Biochemist: The target is a winged helix-turn-helix transcriptional regulator from Bacillota, possibly just one domain of it: MSGDEAGVNNGDDIRDDSDTDIEANSKKILNAISAEPKATQKRLAEATGLSTRTISREIKNLRDSGIICRIGSDRSGFWKINNCKG

The starting binder is a nanobody, numbered sequentially along its chain: QVQLVESGGGLVQAGGSLRLSCAASGNLFFVKSMGWYRQTPGSQRELVATIDVILGKFAGNTNYVDSVKGRFTISGDNAKNTVYLQMSSLKPEDTAVYYCNLVSYGVRGGREYDYWGQGTQVTVSS

This is the structural model for those sequences.
């Protein structure tokens, strides 16, 4: 009925465009973390210019992928990049 | 998409040395590791060595299969996005096709992906 033919937006092949947007935000966040490993999510939003909503979502995705982990608490800990235990 | 270009294989006498190279074309930012595997006919592909990649840079954390420890060294050149396998004190048992491997993280928590080179033959004569 409605929407079936539309699939995911143009449904054809431009998954790369969507992946590029995700990669761009993730790169900004990872670079900010590398520069300030102790940064809170609020500080990361300030440093990257991304909304706090975007930061929260992307941080969750990066944690779930195993790319980052938080050592210690959110308030007084730090981010570790890579070699995070699954 | 990442492509891997291997080079440096060939014929060498026992006790000799050889350096394999694997250049990665593309962005390594989300790459987890690169490494080398080897395979002889009739056998499973065996891990030889790995090196971690952190934010597109080779990070120095390396792992080796026991049979090559002290003889082989894996390293990377960040400027060329190239990993090397320096093979020294080569033995006939090291004769194999050597494959470059790259593991990337999946997007949004998805599965990791393996990329493989086409393989390069190393033959160690006695």

How does it sit?

Structural biologist: All the structures and binding effects here are computed, not measured. In CDR1, the binder's Phe29 and Phe30 lie against the target helix bearing Glu23, Ser26, Lys27 and Leu30, with Phe30 also reaching target Ile67. In CDR2, Ile54 and Leu55 cover target Ile81, while Asp52 and the Val53 backbone hydrogen-bond to target Asn83 and Asn82, respectively. In CDR3, Tyr105 meets target Ile67 and Asn82, Arg108 rests on target Ile22, and the Gly109 backbone bonds to target Ser65.

Biochemist: What happens with tyrosine in place of both Phe30 and Ile54 in the binder?

Structural biologist: Predicted affinity falls sharply. Phe30 fits against the target helix and Ile54 against target Ile81 and Asn82, but the mutant cannot be placed reliably. Added bulk or buried hydroxyls could be responsible.

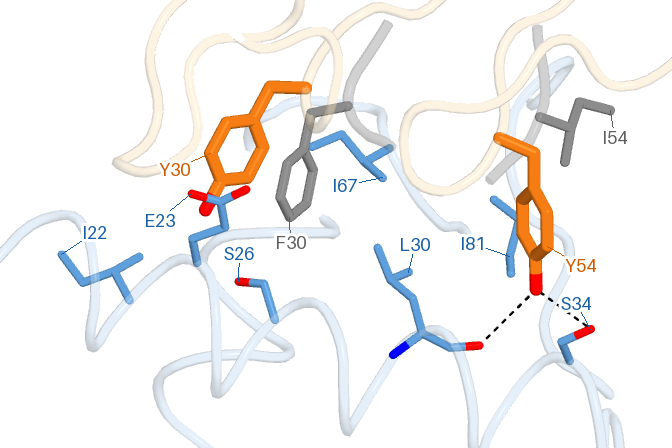
Tyrosines at 30 and 54 near target Leu30 and Ile81, with old side chains gray, new ones orange and target residues blue. These views use one predicted model apiece and draw its polar contacts as dashes; the text goes by what most predictions agree on, which may be fewer bonds.

Biochemist: And glutamate in place of Asp52, with serine in place of Tyr105?

Structural biologist: That is predicted to be very harmful, and the pose becomes uncertain. Glutamate may overshoot the bond to target Asn83, and serine lacks the ring that covers target Ile67 and Asn82.

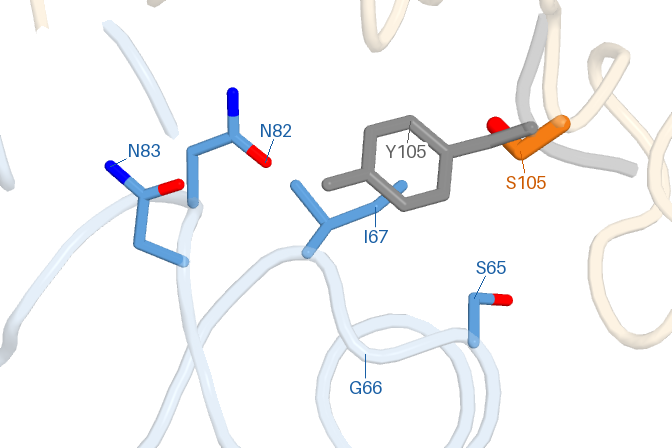
Serine at 105, laid onto the earlier pose, near target Ile67 and Asn82.

Biochemist: Arginine in place of Phe30, and threonine in place of Ile54?

Structural biologist: This is expected to be a much weaker binder, with no dependable pose. Both mutations put polar groups where greasy side chains meet target Ile67 and Ile81, which may be costly.

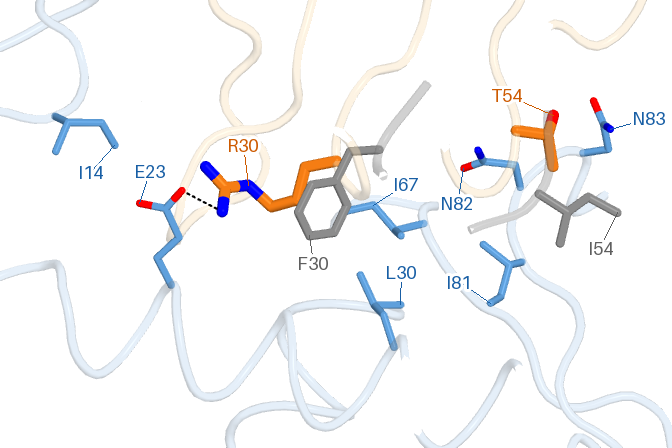
Arginine at 30 and threonine at 54 near target Ile67 and Ile81.

Biochemist: What about proline in place of both Gly109 and Gly110, in CDR3?

Structural biologist: Predicted affinity rises, and this mutant becomes the template, the design that further mutations build on. Position 109 gives up its backbone bond to target Ser65, but 110, previously without steady contact, now rests on target Asp64 and Ser65. Prolines may also stiffen the loop, lowering the cost of ordering it.

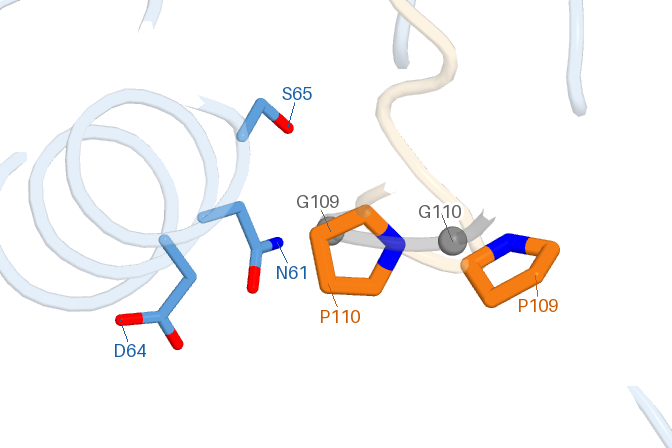
Prolines at 109 and 110 near target Asp64 and Ser65.

Biochemist: Serine in place of Lys32, in CDR1?

Structural biologist: Predicted affinity drops steeply. Lysine only grazes target Asn82, whereas serine sits against it, so the contacts don't explain the loss.

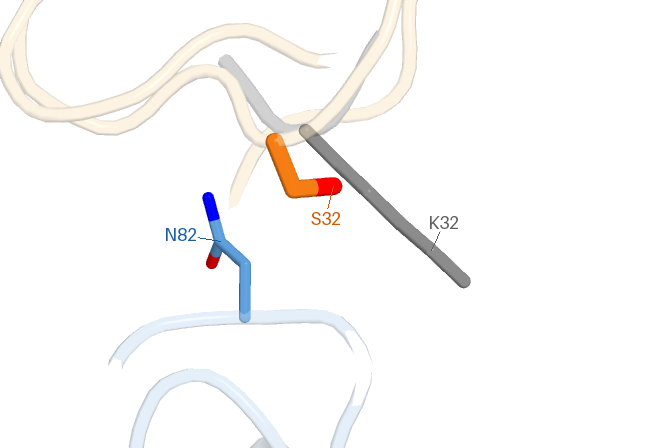
Serine at 32 beside target Asn82.

Biochemist: Tyrosine in place of Phe29, with phenylalanine in place of Asp52?

Structural biologist: The pair is predicted to be harmful. Tyr29 stays on target Lys27 and Leu30 and adds a hydrogen bond to target Asn31. Phe52 touches target Asn83 but cannot hydrogen-bond as aspartate does, a possible cause of the decline.

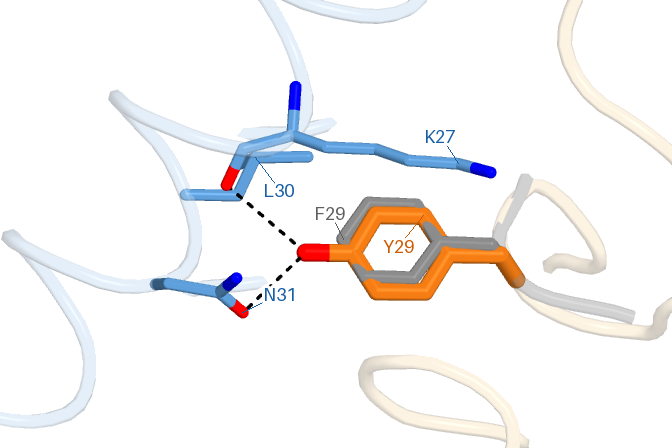
Tyrosine at 29 near target Lys27, Leu30 and Asn31.

Biochemist: Serine in place of Phe29, and phenylalanine in place of Leu55?

Structural biologist: A far weaker binder is expected, and its placement is unresolved. The original residues both cover target Leu30. Serine probably leaves part of that greasy patch bare, while a ring at 55 may fit differently.

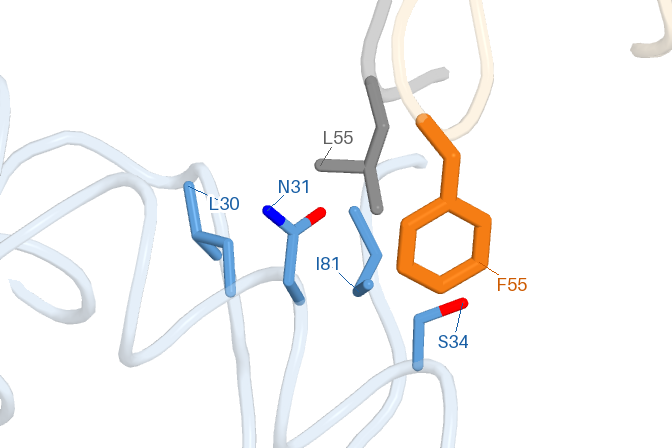
Phenylalanine at 55, laid onto the earlier pose, near target Leu30 and Ile81.

Biochemist: Methionine in place of Phe30, plus alanine in place of Ile54?

Structural biologist: Predicted affinity falls a long way, and no trustworthy pose emerges. Both remain nonpolar, so shape may matter: methionine lacks the flat ring that meets the target helix, and alanine has little reach toward target Ile81.

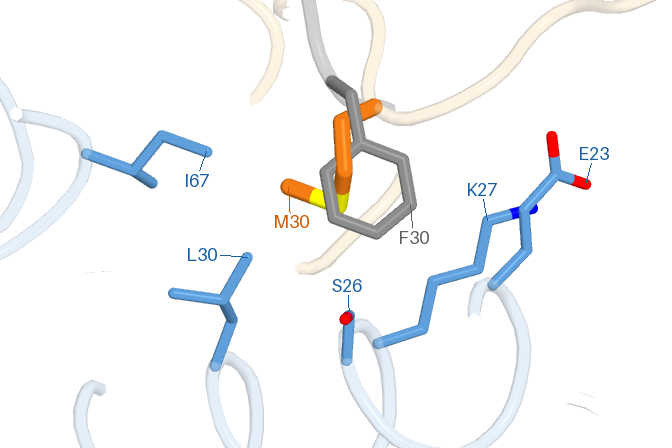
Methionine at 30 near target Glu23, Ser26, Lys27 and Ile67.

Biochemist: How does glutamate in place of Val107, in CDR3, fare?

Structural biologist: It is predicted to be severely harmful by itself. Valine brushes target Ser26, Asn61, Leu62, Ser65 and Ile67, while the mutant has no settled pose. This partly greasy recess probably cannot compensate a charge for losing its water.

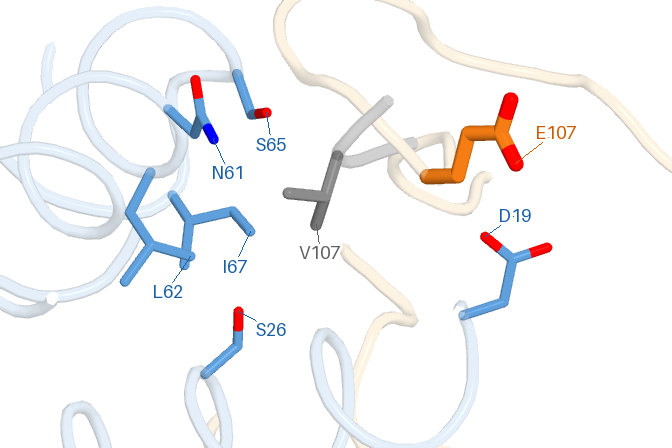
Glutamate at 107, laid onto the earlier pose, near target Leu62 and Ile67.

Biochemist: Glutamine in place of Leu55, with phenylalanine in place of Tyr105?

Structural biologist: Predicted affinity plunges, leaving the pose in doubt. Glutamine brings an amide to the greasy target Leu30 and Ile81, and phenylalanine lacks the hydroxyl that likely bonds to target Asn82. Either could matter.

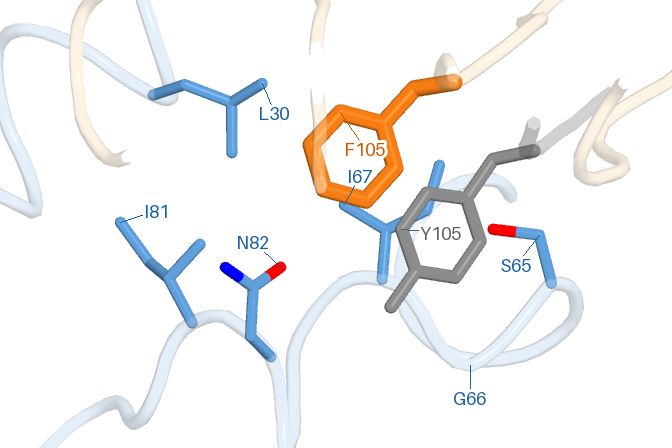
Phenylalanine at 105 near target Ile67 and Asn82.

Biochemist: Threonine in place of Gly106, and glycine in place of Arg111, both in CDR3?

Structural biologist: This is expected to be a stronger binder, and it becomes the template. Position 106 loses a backbone bond to target Ser65 and now only skims it, as does 111, which had no steady contact. Binder Phe30 trades target Ile67 for target Leu30. These shifts offer no clear explanation, though the loop may adopt a better shape.

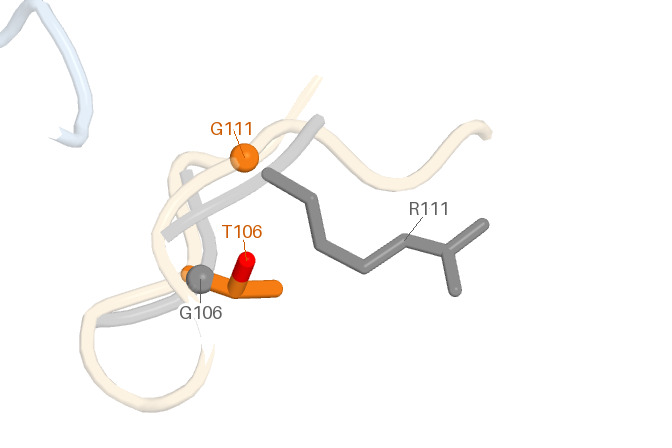
Threonine at 106 and glycine at 111, with no target residue close enough to draw.

Biochemist: Arginine in place of Lys32?

Structural biologist: That is predicted to be harmless, with no real gain, so lysine stays. In this template either residue bonds to target Asn82 through its backbone. Given the serine result, length or positive charge may matter here.

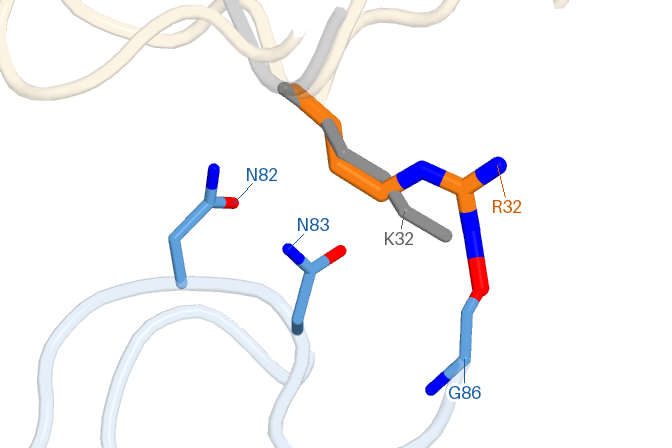
Arginine at 32 near target Asn82 and Asn83.

Biochemist: Leucine in place of Phe30, with lysine in place of Arg108?

Structural biologist: Predicted affinity falls. Leucine only brushes target Leu30 and Ile67, giving up the ring's broad contact with the helix. Arg108 forms a salt bridge with target Glu58, despite lying near the positive target Arg57; lysine pairs with target Asp19 instead, still touching Ile22. Either change could account for the loss.

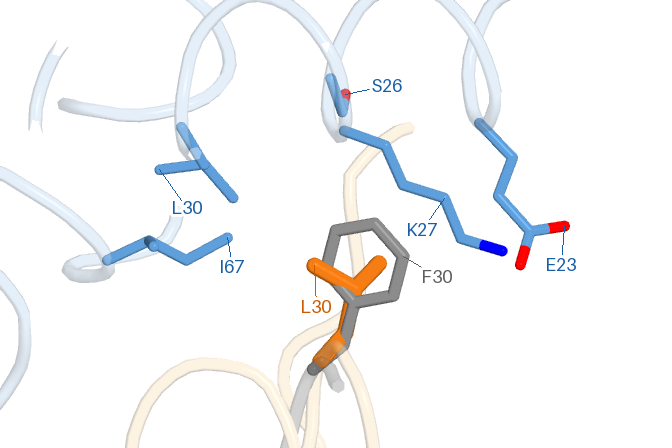
Leucine at 30 near target Ser26, Leu30 and Ile67.

Biochemist: Methionine in place of Phe30, now with isoleucine in place of Leu55?

Structural biologist: The combination is predicted to be highly harmful. Met30 leaves the target helix for target Ile67, and Ile55 keeps target Ile81 but loses Leu30. Binder Lys32 also loses its bond to target Asn82. Uncovering target Leu30 from both sides is a plausible cause.

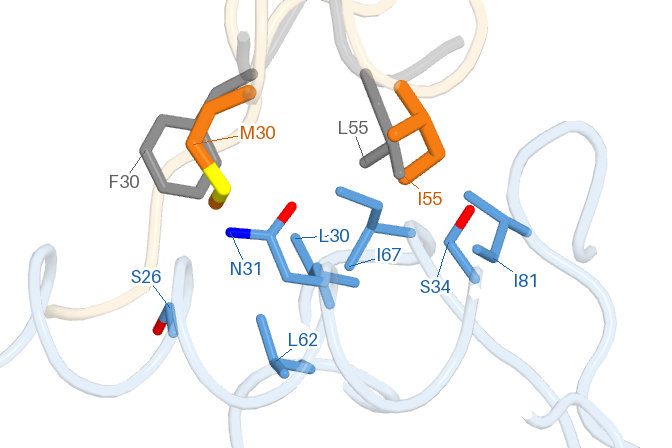
Methionine at 30 and isoleucine at 55 near target Leu30, Ile67 and Ile81.

Biochemist: Leucine in place of Val107?

Structural biologist: This mutation is predicted to be helpful, and it joins the template. Here valine touches target Ile22 and Asn61, while leucine settles on Ile22 alone. A larger nonpolar side chain may fit that greasy surface better, consistent with the glutamate result.

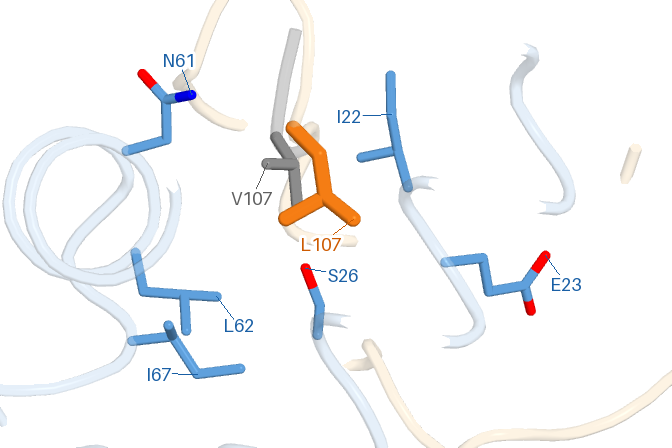
Leucine at 107 near target Ile22, Asn61 and Leu62.

Biochemist: Tryptophan in place of Leu55, and serine in place of Tyr105?

Structural biologist: Expect a far weaker binder, with no convincing pose. Tryptophan may crowd target Leu30 and Ile81, while serine cannot span target Ser65, Gly66, Ile67 and Asn82 as tyrosine does.

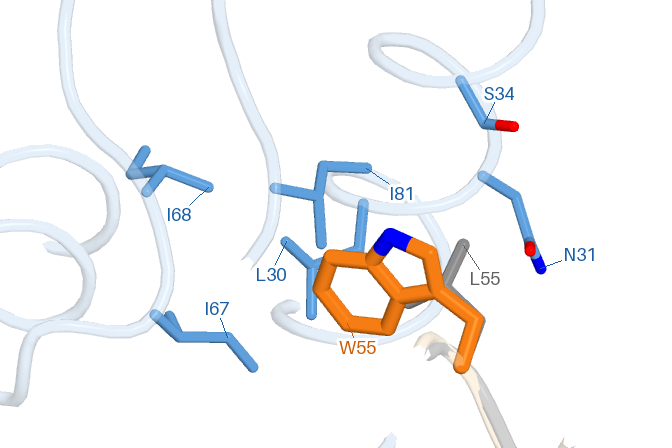
Tryptophan at 55, laid onto the earlier pose, near target Leu30 and Ile81.

Biochemist: Tyrosine in place of Phe29, with phenylalanine in place of Leu55?

Structural biologist: Predicted affinity declines. Both keep their predecessors' contacts, Tyr29 again bonds to target Asn31, and binder Phe30 regains target Ile67. The contacts leave this loss unexplained.

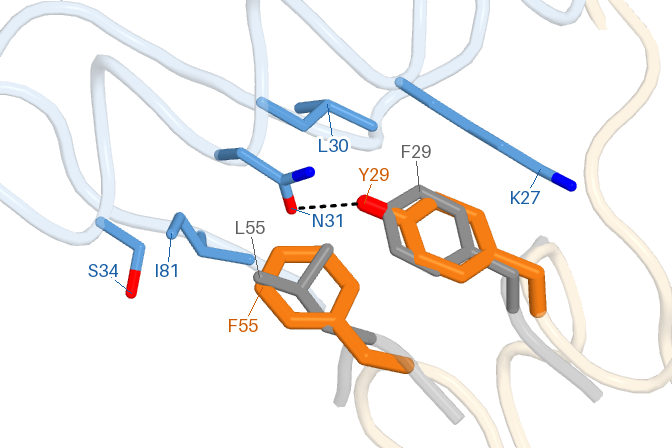
Tyrosine at 29 and phenylalanine at 55 near target Leu30, Asn31 and Ile81.

Biochemist: Methionine in place of Phe29, and tyrosine in place of Arg108?

Structural biologist: Together they are predicted to be harmful. Met29 still meets target Lys27 and Leu30. Tyr108 touches target Ile22 and Asn61 and hydrogen-bonds to Ser26 and Glu58, but the salt bridge is gone. Binder Leu107 also shifts from target Ile22 to Leu62, and binder Pro110 reaches target Asn61. The new contacts may not repay those lost.

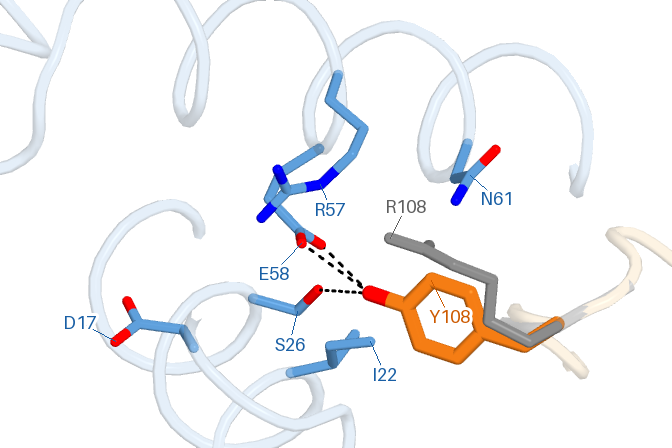
Tyrosine at 108 near target Ile22, Ser26, Glu58 and Asn61.

Biochemist: Glutamate in place of Leu107, with phenylalanine in place of Gly111?

Structural biologist: Predicted affinity falls heavily, and the pose is unreliable. Glutamate replaces the greasy contact with target Ile22 with a charge, already costly on its own. A ring at 111, where glycine grazes target Ser65, might add strain.

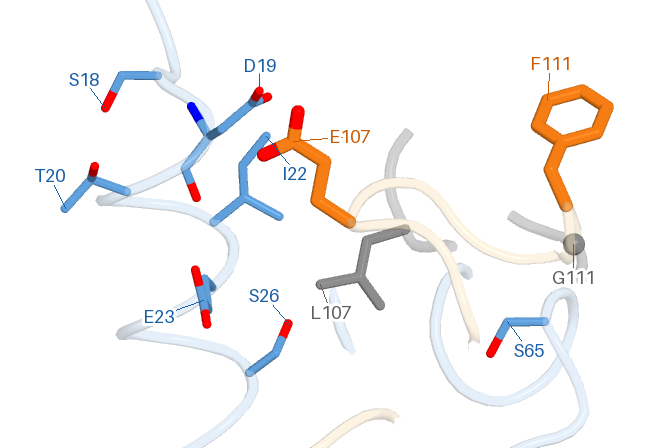
Glutamate at 107 and phenylalanine at 111, laid onto the earlier pose, near target Ile22 and Ser65.

Biochemist: Which design comes out best overall?

Structural biologist: The template carrying Thr106, Leu107, Pro109, Pro110 and Gly111, all in CDR3. It has a confidently modelled interface and is expected to be a much stronger binder than the starting design.

Its sequence is: QVQLVESGGGLVQAGGSLRLSCAASGNLFFVKSMGWYRQTPGSQRELVATIDVILGKFAGNTNYVDSVKGRFTISGDNAKNTVYLQMSSLKPEDTAVYYCNLVSYTLRPPGEYDYWGQGTQVTVSS

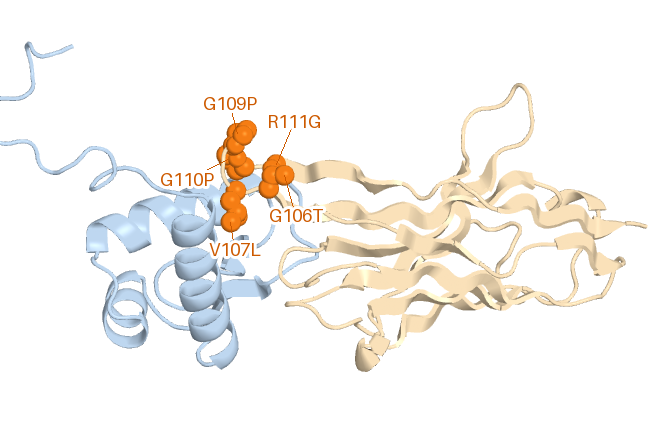
The final complex, target pale blue and binder pale orange, with side chains that differ from the start as orange spheres.

Biochemist: So what does this target want from a binder?

Structural biologist: The predictions favor nonpolar cover for the target's helix around Leu30 and for its Ile81, supplied by the binder's Phe29, Phe30, Ile54 and Leu55. They favor hydrogen bonds to target Asn82 and Asn83, from Tyr105, Asp52 and the backbone at 32 and 53. Substitutions at 29, 30, 52, 54, 55, 105 and 108 all come in pairs, so their individual importance is inferred.

In CDR3, they favor leucine at 107 against target Ile22, arginine at 108 paired with target Glu58, the proline pair near target Asp64 and Ser65, and Thr106 together with Gly111. Position 32 accepts lysine or arginine. The clearest things to avoid are serine at 32 and glutamate at 107, and an extra hydrogen bond is no guarantee of higher predicted affinity.